Scientist: The target is a putative thioesterase domain-containing protein from a Halobacteriovoraceae bacterium: MNKTFEQYKANLLSSIPVVKGMEVDIVEVSDYKTIVSAPLGTHVNYEGTAFGGSLNTLCIIASYLLVHHHMKIKGIAFDSLVIQNSQIEYLHPVESDFRATAQIDPKACVSFLKILRRKGVGRIGVSSFISSSTSDKELVKFQGRFVASL

The starting design is a 63-residue minibinder: MTREEIEKEYEEFLDEFEEEFEEYEEIEEEYKERGLKKLGFKIFDDFINKFLEEYDRFQELLQ

The predicted pose of the binder on its target:
């Protein structure tokens, strides 16, 4: 388990070097959910709460990791995996260490992978949210559309 | 339509995909064996494009 998370983190850092400065940890990687965390201190804004850009980025990271995980399990070598668009709602201030939880509908994931294999391009919506590390209250809501190309 | 109703329709839409995909794979292979590879590919491609249009619609509704 820890060795697998080390591999995902190493890939993330090599692919997106700015993540190193965010102090991201991988909390969970399962078939249809990922959880990543970051400390408030590194991401504090001028008001003493988490910077909105960091919250958005952590949601993107959790979502990216989840889609990448499914492609990796299926042995799909890809040319690109990028976010095409997203919507984010900042519902409450984030005043503590925080997590992004990303989720994919299992059946949407199946369709995405089948279409990707056939057409060389696929797209999938991923939902995620920010919570404090000690609660599952949704403080930020995120929806992103990811596009993969073979 | 309520969010719960939209979510139910979305799940039903996704449920149907696997069977339909297999059916169109069979149709494409049948056309290929008959020397009609281009037509079989187009039929399957049209199915995929219609699925993606409806998928996009559900994603917009569920935002």
């Amino acid at each position: 388990m820890n060795k697998t998370f080390e591999q995902y983190k190493a890939n993330l850092l090599s692919s997106i070097p700015v993540v190193k400065g965010m102090e991201v940890d991988i909390v969970e990687v399962s078939d249809y959910k990922t959880i990543v965390s970051a400390p408030l201190g590194t991401h504090v804004n001028y008001e003493g709460t988490a910077f909105g850009g960091s919250l958005n980025t952590l949601c993107i990271i959790a979502s990216y990791l989840l889609v990448h995980h499914h492609m990796k399990i299926k042995g799909i070598a890809f040319d690109s995996l990028v976010i095409q668009n997203s919507q984010i709602e900042y519902l409450h201030p984030v005043e503590s260490d925080f997590r992004a939880t990303a989720q994919i509908d299992p059946k949407a994931c199946v369709s995405f992978l089948k279409i990707l294999r056939r057409k060389g391009v696929g797209r999938i919506g991923v939902s995620s949210f920010i919570s404090s590390s000690t609660s599952d209250k949704e403080l930020v809501k995120f929806q992103g559309r990811f596009v993969a190309s073979l | 339509m309520t969010r719960e109703e939209i979510e139910k329709e979305y799940e039903e839409f996704l449920d149907e995909f696997e069977e339909e995909f297999e059916e169109y794979e069979e149709i494409e292979e049948e056309y290929k064996e008959r020397g009609l590879k281009k037509l079989g590919f187009k039929i399957f491609d049209d199915f995929i494009n219609k699925f993606l249009e409806e998928y996009d619609r559900f994603q917009e509704l569920l935002q």

How does it sit?

Colleague: The structures and binding effects all come from a model, with nothing measured in an assay. Two binder helices lie against a positively charged target helix and the neighbouring strands. Binder F17, I48, F51 and L52 gather around target I115, while F41 and F44 rest against target R118. Binder E28, D45 and D56 form salt bridges to the target's basic side chains, and Y55 reaches the strands.

Scientist: With that as the current lead, what do F51→S and D56→Y do?

Colleague: Predicted affinity decreases sharply, and the mutant has no reliable pose. Serine probably cannot replace the ring lying on target S111 and I115, and tyrosine lacks the charge that paired with target R123 and R145. Either could be responsible.

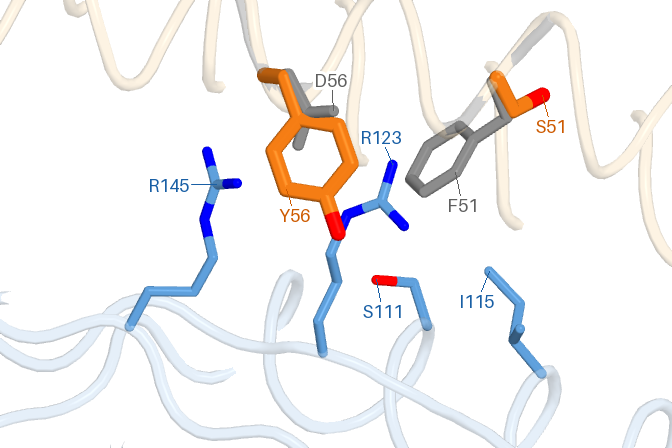
F51→S and D56→Y overlaid on the lead's pose near target S111, I115, R123 and R145, with old side chains gray, new ones orange and target residues blue. Here and below, any dashes link polar atoms that lie close in one sampled model; the discussion ignores those that don't recur across predictions.

Scientist: And E18→K with L52→F?

Colleague: Computed binding goes far down, with no dependable placement. Binder E18 touched target V110, and L52 fitted against target I115 and R123. Lysine may be repelled by this basic surface, and phenylalanine may be too bulky.

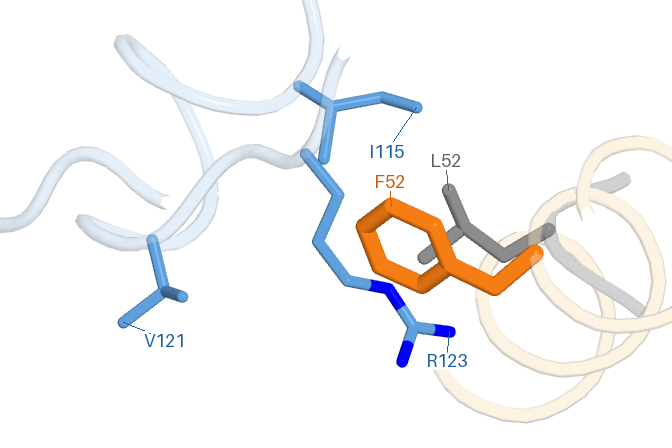
L52→F beside target I115, V121 and R123.

Scientist: What about E11→M and E28→D, in the first helix?

Colleague: Predicted affinity decreases steeply. Methionine gives up the salt bridge to target K107, and the shorter aspartate may not reach target R118, though the pose is too uncertain to tell.

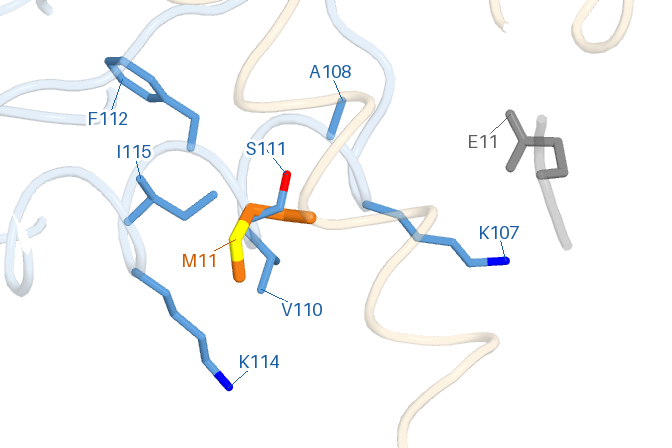
E11→M overlaid on the lead's pose, with target K107, S111, K114 and I115 among the residues shown.

Scientist: Suppose the substitutions are Y10→R and F44→W.

Colleague: Computed binding goes down a long way, and no clear pose emerges. Binder Y10 only grazed target D105 and A108, whereas F44 lay against target R118. Added positive charge or an oversized ring could explain it.

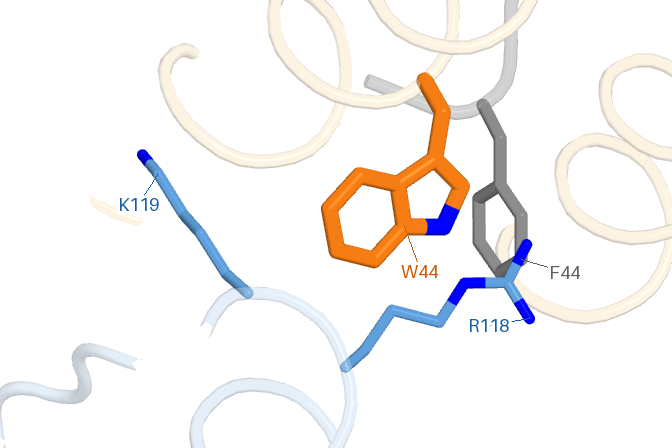
F44→W with target R118 and K119.

Scientist: How does E11→R fare alongside E28→D?

Colleague: There is a large decrease in predicted affinity, without a trustworthy pose. Arginine could relieve the repulsion between binder E11 and target D105, but it would face target K107 with a like charge. E28→D is now a repeated suspect, though it isn't isolated.

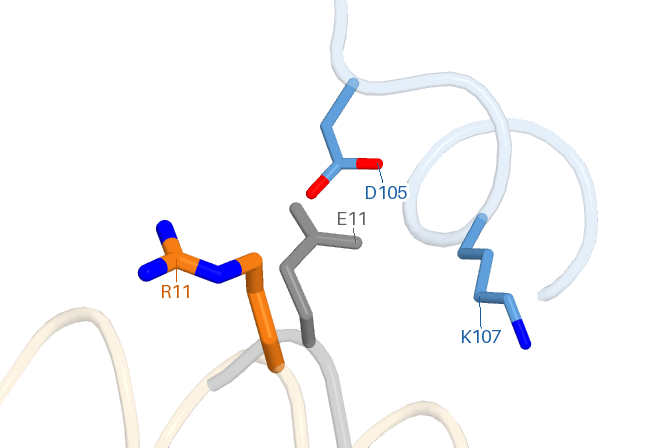
E11→R near target D105 and K107.

Scientist: What happens with E18→Q, F44→I and Y55→I?

Colleague: Computed binding goes down heavily, leaving the placement unresolved. Binder Y55 lay on target I124 and hydrogen-bonded to the backbone of G125, a bond isoleucine's side chain cannot make. The mutant also loses a negative charge and the ring against target R118.

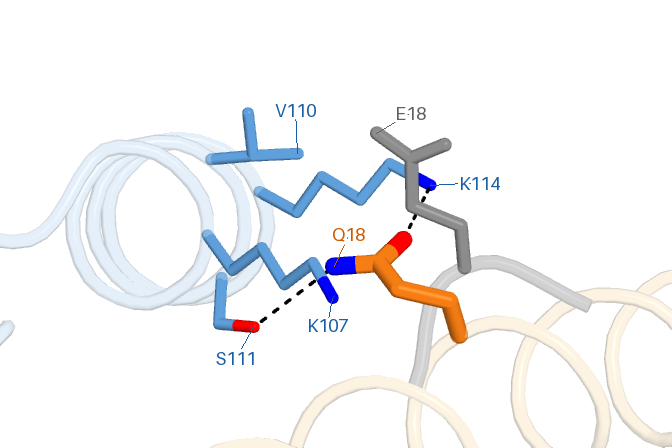
E18→Q among target K107, V110, S111 and K114.

Scientist: And E11→L, F51→I and L52→K together?

Colleague: Predicted affinity decreases greatly. With no reliable pose, I can only infer that reshaping the cover over target I115, putting lysine near target R123 or losing the bridge to target K107 is costly.

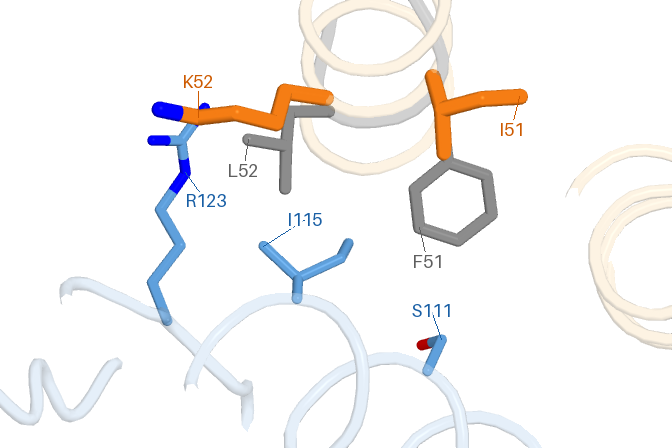
F51→I and L52→K overlaid on the lead's pose by target S111, I115 and R123.

Scientist: What comes of F41→D, F44→D and F51→W?

Colleague: Computed binding goes far down, and the binder finds no convincing position. Aspartates might seem to suit target R118, but they remove the rings that lay against it, and arginine offers a flat surface as well as a charge. Tryptophan may also crowd target I115.

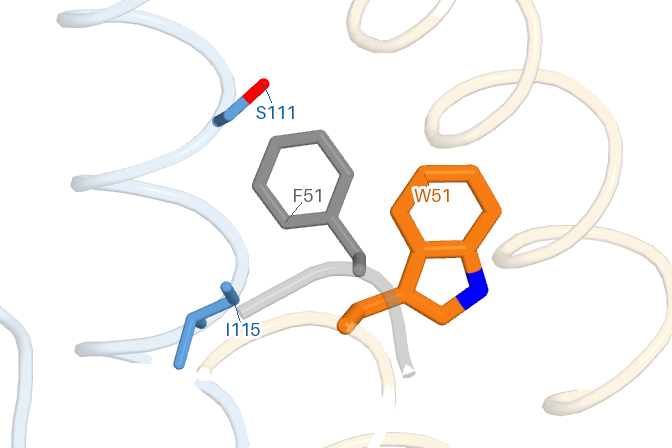
F51→W beside target S111 and I115.

Scientist: How about E29→K, F44→Y and Q59→T?

Colleague: Predicted affinity decreases sharply, with the pose in doubt. Binder E29 had no lasting contact, F44 met target R118, and Q59 hydrogen-bonded to target Q143. The charge reversal, added ring hydroxyl and shorter reach could each contribute.

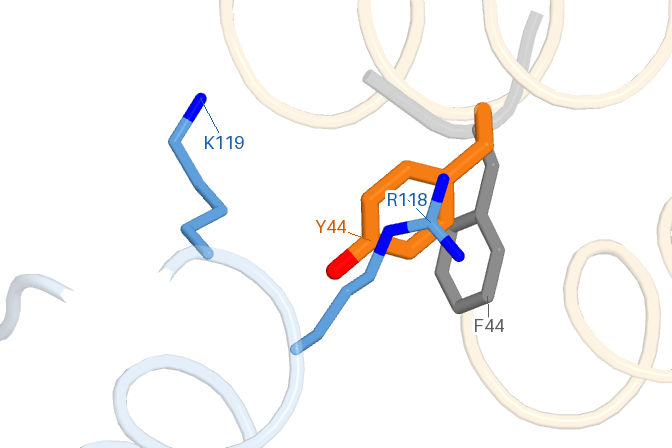
F44→Y overlaid on the lead's pose near target R118 and K119.

Scientist: What of Y10→N, Y55→I and D56→E?

Colleague: Computed binding goes down steeply, and no placement is credible. The side-chain bond to target G125 is again impossible. Glutamate keeps the charge facing target R123 and R145, but its extra length may misplace it.

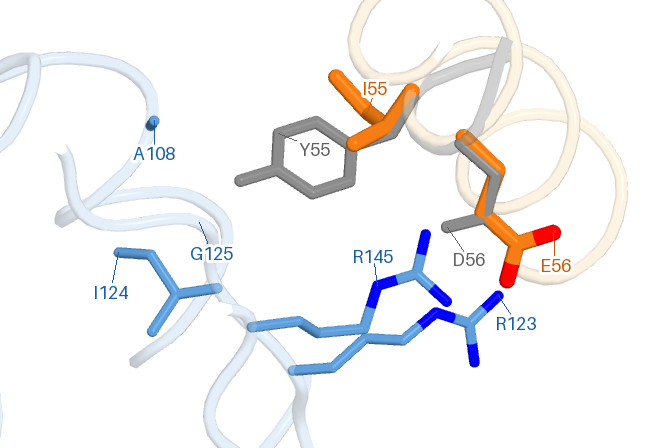
Y55→I and D56→E overlaid on the lead's pose with target A108, R123, I124, G125 and R145.

Scientist: And D56→E paired with L14→Y?

Colleague: Predicted affinity decreases. Binder Y14 keeps leucine's contacts with target K107 and A108 and adds hydrogen bonds to S111 and the K107 backbone. But the pose shifts: binder E56 holds target R145 without R123, and binder D15 loses target K107. New bonds, including binder E25 to target R118, apparently don't compensate.

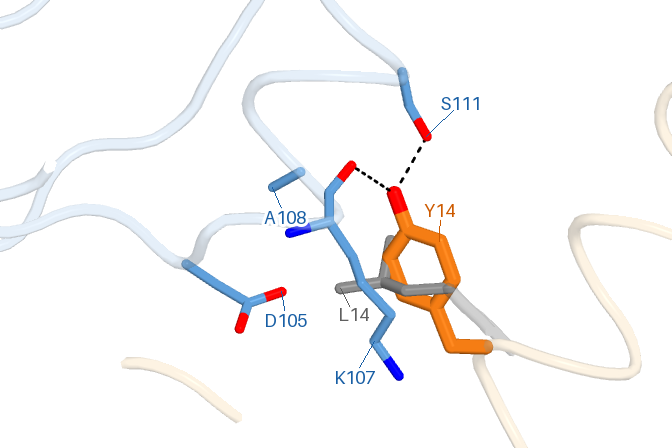
L14→Y with target D105, K107, A108 and S111.

Scientist: What do F51→V, D56→E and Q63→E give?

Colleague: A large decrease in predicted affinity, with no settled pose. Valine probably covers target S111 and I115 less well than the ring did. The longer acid at binder position 56 and the new charge at the tail, which touched target Q87, blur the attribution.

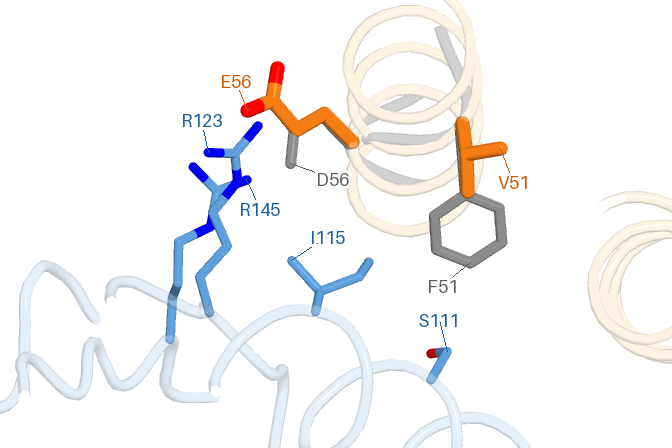
F51→V and D56→E overlaid on the lead's pose beside target S111, I115, R123 and R145.

Scientist: How does F17→W with F44→H behave?

Colleague: Computed binding goes down greatly. Binder F17 nestled against target S111, K114 and I115, where tryptophan may not fit, and histidine offers target R118 a smaller, more polar ring. There is no firm pose to check either idea.

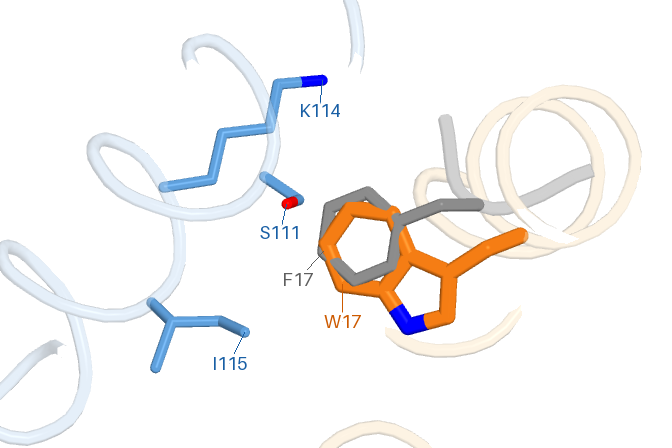
F17→W overlaid on the lead's pose by target S111, K114 and I115.

Scientist: What about F41→K and N49→D, in the second helix?

Colleague: Predicted affinity increases, and this mutant becomes the current lead. Binder F41 touched target R118 and N49 hydrogen-bonded to target K119, yet neither replacement makes a persistent contact. Binder F21 now leans on R118, so the ring at 41 seems dispensable. The contacts don't really explain the gain.

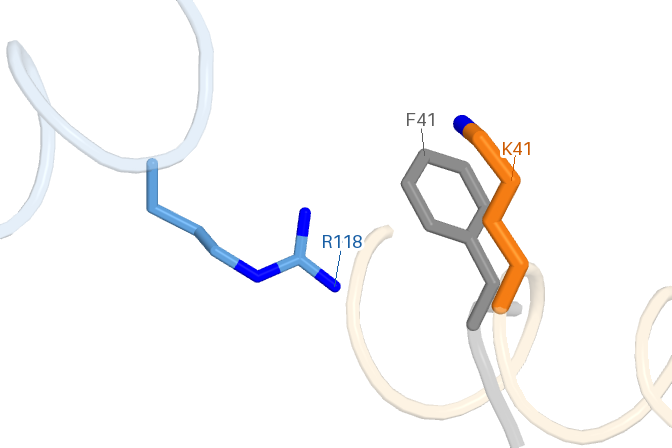
F41→K with target R118.

Scientist: Carrying those forward, what do F44→Y and L52→Q do?

Colleague: Computed binding goes down sharply. Binder Y44 still meets target R118, while Q52 keeps target I115 but loses R123. In the binder's first helix, F17, E18 and F21 let go of target K114, V110 and R118 respectively, suggesting a disturbance that spreads across the interface.

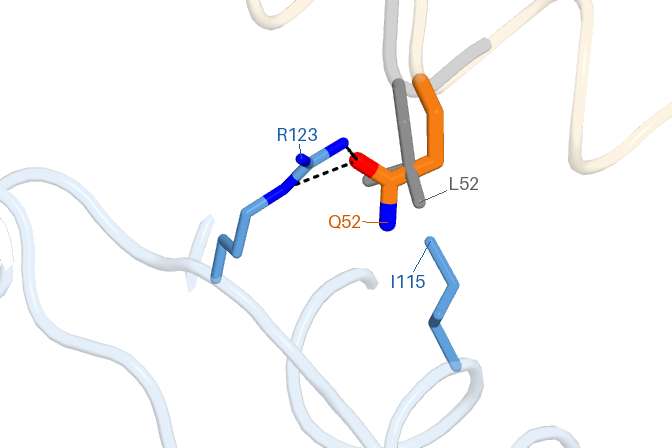
L52→Q beside target I115 and R123.

Scientist: And F44→Y and L52→Q with E60→D added?

Colleague: Predicted affinity again decreases greatly against the current lead. Binder D60 bridges to target R145, where E60 had no stable partner, and other salt bridges appear. However, binder Q52 still misses target R123, F17 loses target K114 and I115, and K41 comes near the like charge of target R118. Lost packing may outweigh the new charge pairs.

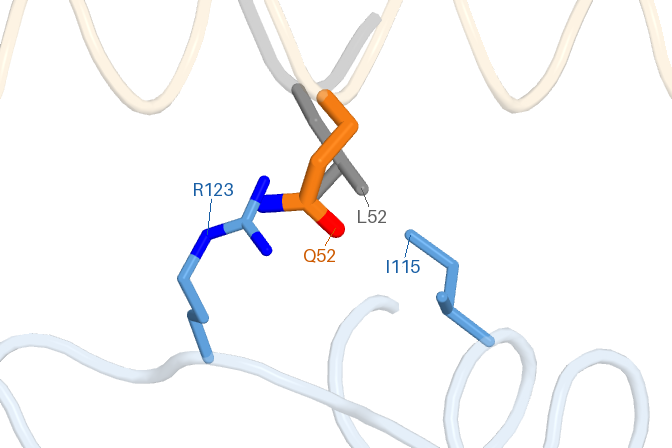
L52→Q in this mutant, with target I115 and R123.

Scientist: What if L52→Q and E60→D come with I48→L?

Colleague: Computed binding goes up, making this the current lead. Where binder I48 touched target I115, L48 lies against R118 and K119. Binder Q52 now hydrogen-bonds to the backbone of target R123, and D60 bridges to target R145. Binder D49 pairs with target K119 as D45 switches to R118, although E11 loses target K107.

Since Q52 and D60 were also in the previous mutant, the difference lies in having L48, keeping F44, or both.

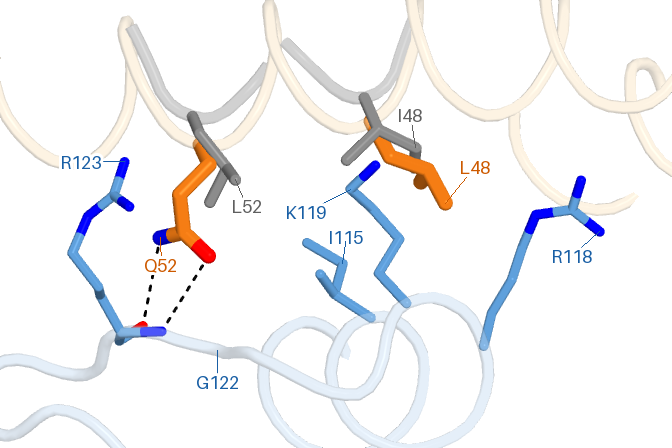
I48→L and L52→Q among target I115, R118, K119, G122 and R123.

Scientist: On that lead, what do E29→K and F44→Y do?

Colleague: Predicted affinity decreases steeply. Binder position 29 has no regular partner either way, and Y44 stays on target R118. Yet binder F17 loses target I115, E18 loses target V110, and Q52 loses its backbone bond. Every mutant containing F44→Y fares poorly, so I suspect the hydroxyl, but K29 could also hurt by making the binder less negative.

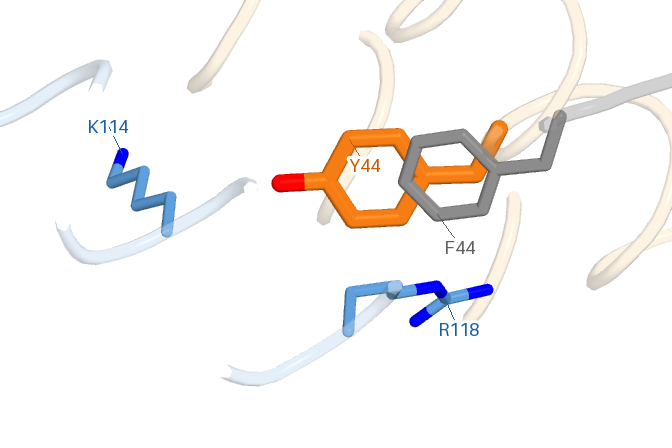
F44→Y near target K114 and R118.

Scientist: And F21→D, E26→R and Q59→T?

Colleague: Computed binding goes down. Binder D21 keeps the contact with target K114 and adds a salt bridge, position 26 stays unengaged, and T59 trades target G125 and Q143 for a hydrogen bond to R145. Binder F17 and F51 both lose target I115, which plausibly costs more than the new contacts repay.

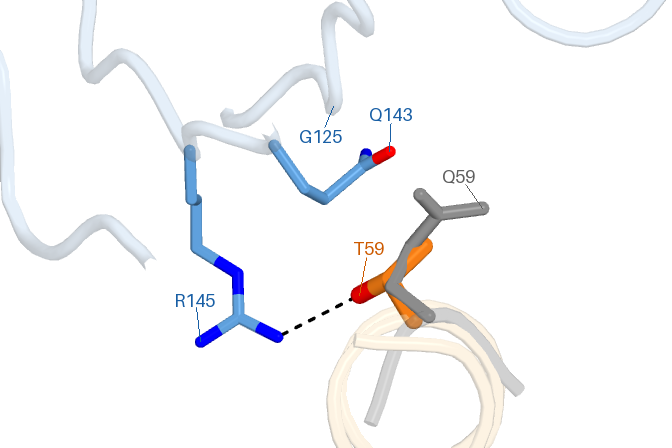
Q59→T with target G125, Q143 and R145.

Scientist: Which design comes out best overall?

Colleague: The one carrying F41→K, I48→L, N49→D, L52→Q and E60→D, whose predicted affinity is far above the start's and whose interface is modelled with confidence. Its sequence is: MTREEIEKEYEEFLDEFEEEFEEYEEIEEEYKERGLKKLGKKIFDDFLDKFQEEYDRFQDLLQ

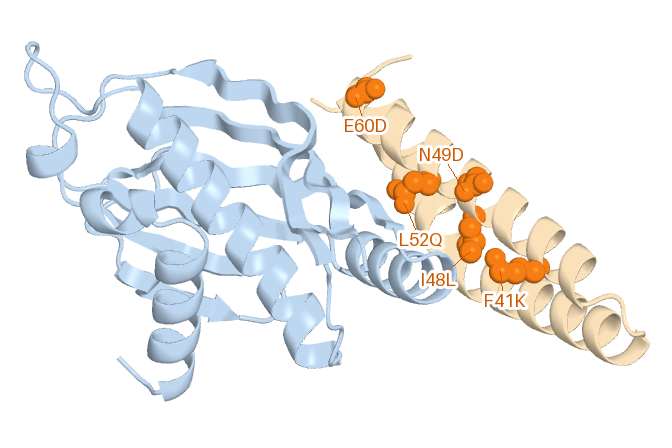
The whole final complex, with the target pale blue, the binder pale orange and side chains that differ from the start as orange spheres.

Scientist: So what does this target want from a binder?

Colleague: The predictions favor an aromatic core bordered by acids. Binder F17 and F51 cover target S111 and I115, F44 lies on target R118, and Y55 bonds to the backbone of target G125. Around them, binder D15 pairs with target K107, E28 and D45 with target R118, D49 with target K119, D56 with target R123 and R145, and D60 with R145 too. Glutamine at 52 is favored in the company of L48, F44 and D60, where it reaches the target's backbone.

The substitutions all came in groups, so rules for single positions are inferences. Still, the predictions argue against replacing the rings at 17, 44, 51 and 55, even with other aromatics, against changing the length of the acids at 28 and 56, and against gaining salt bridges at the expense of the aromatic packing on target I115.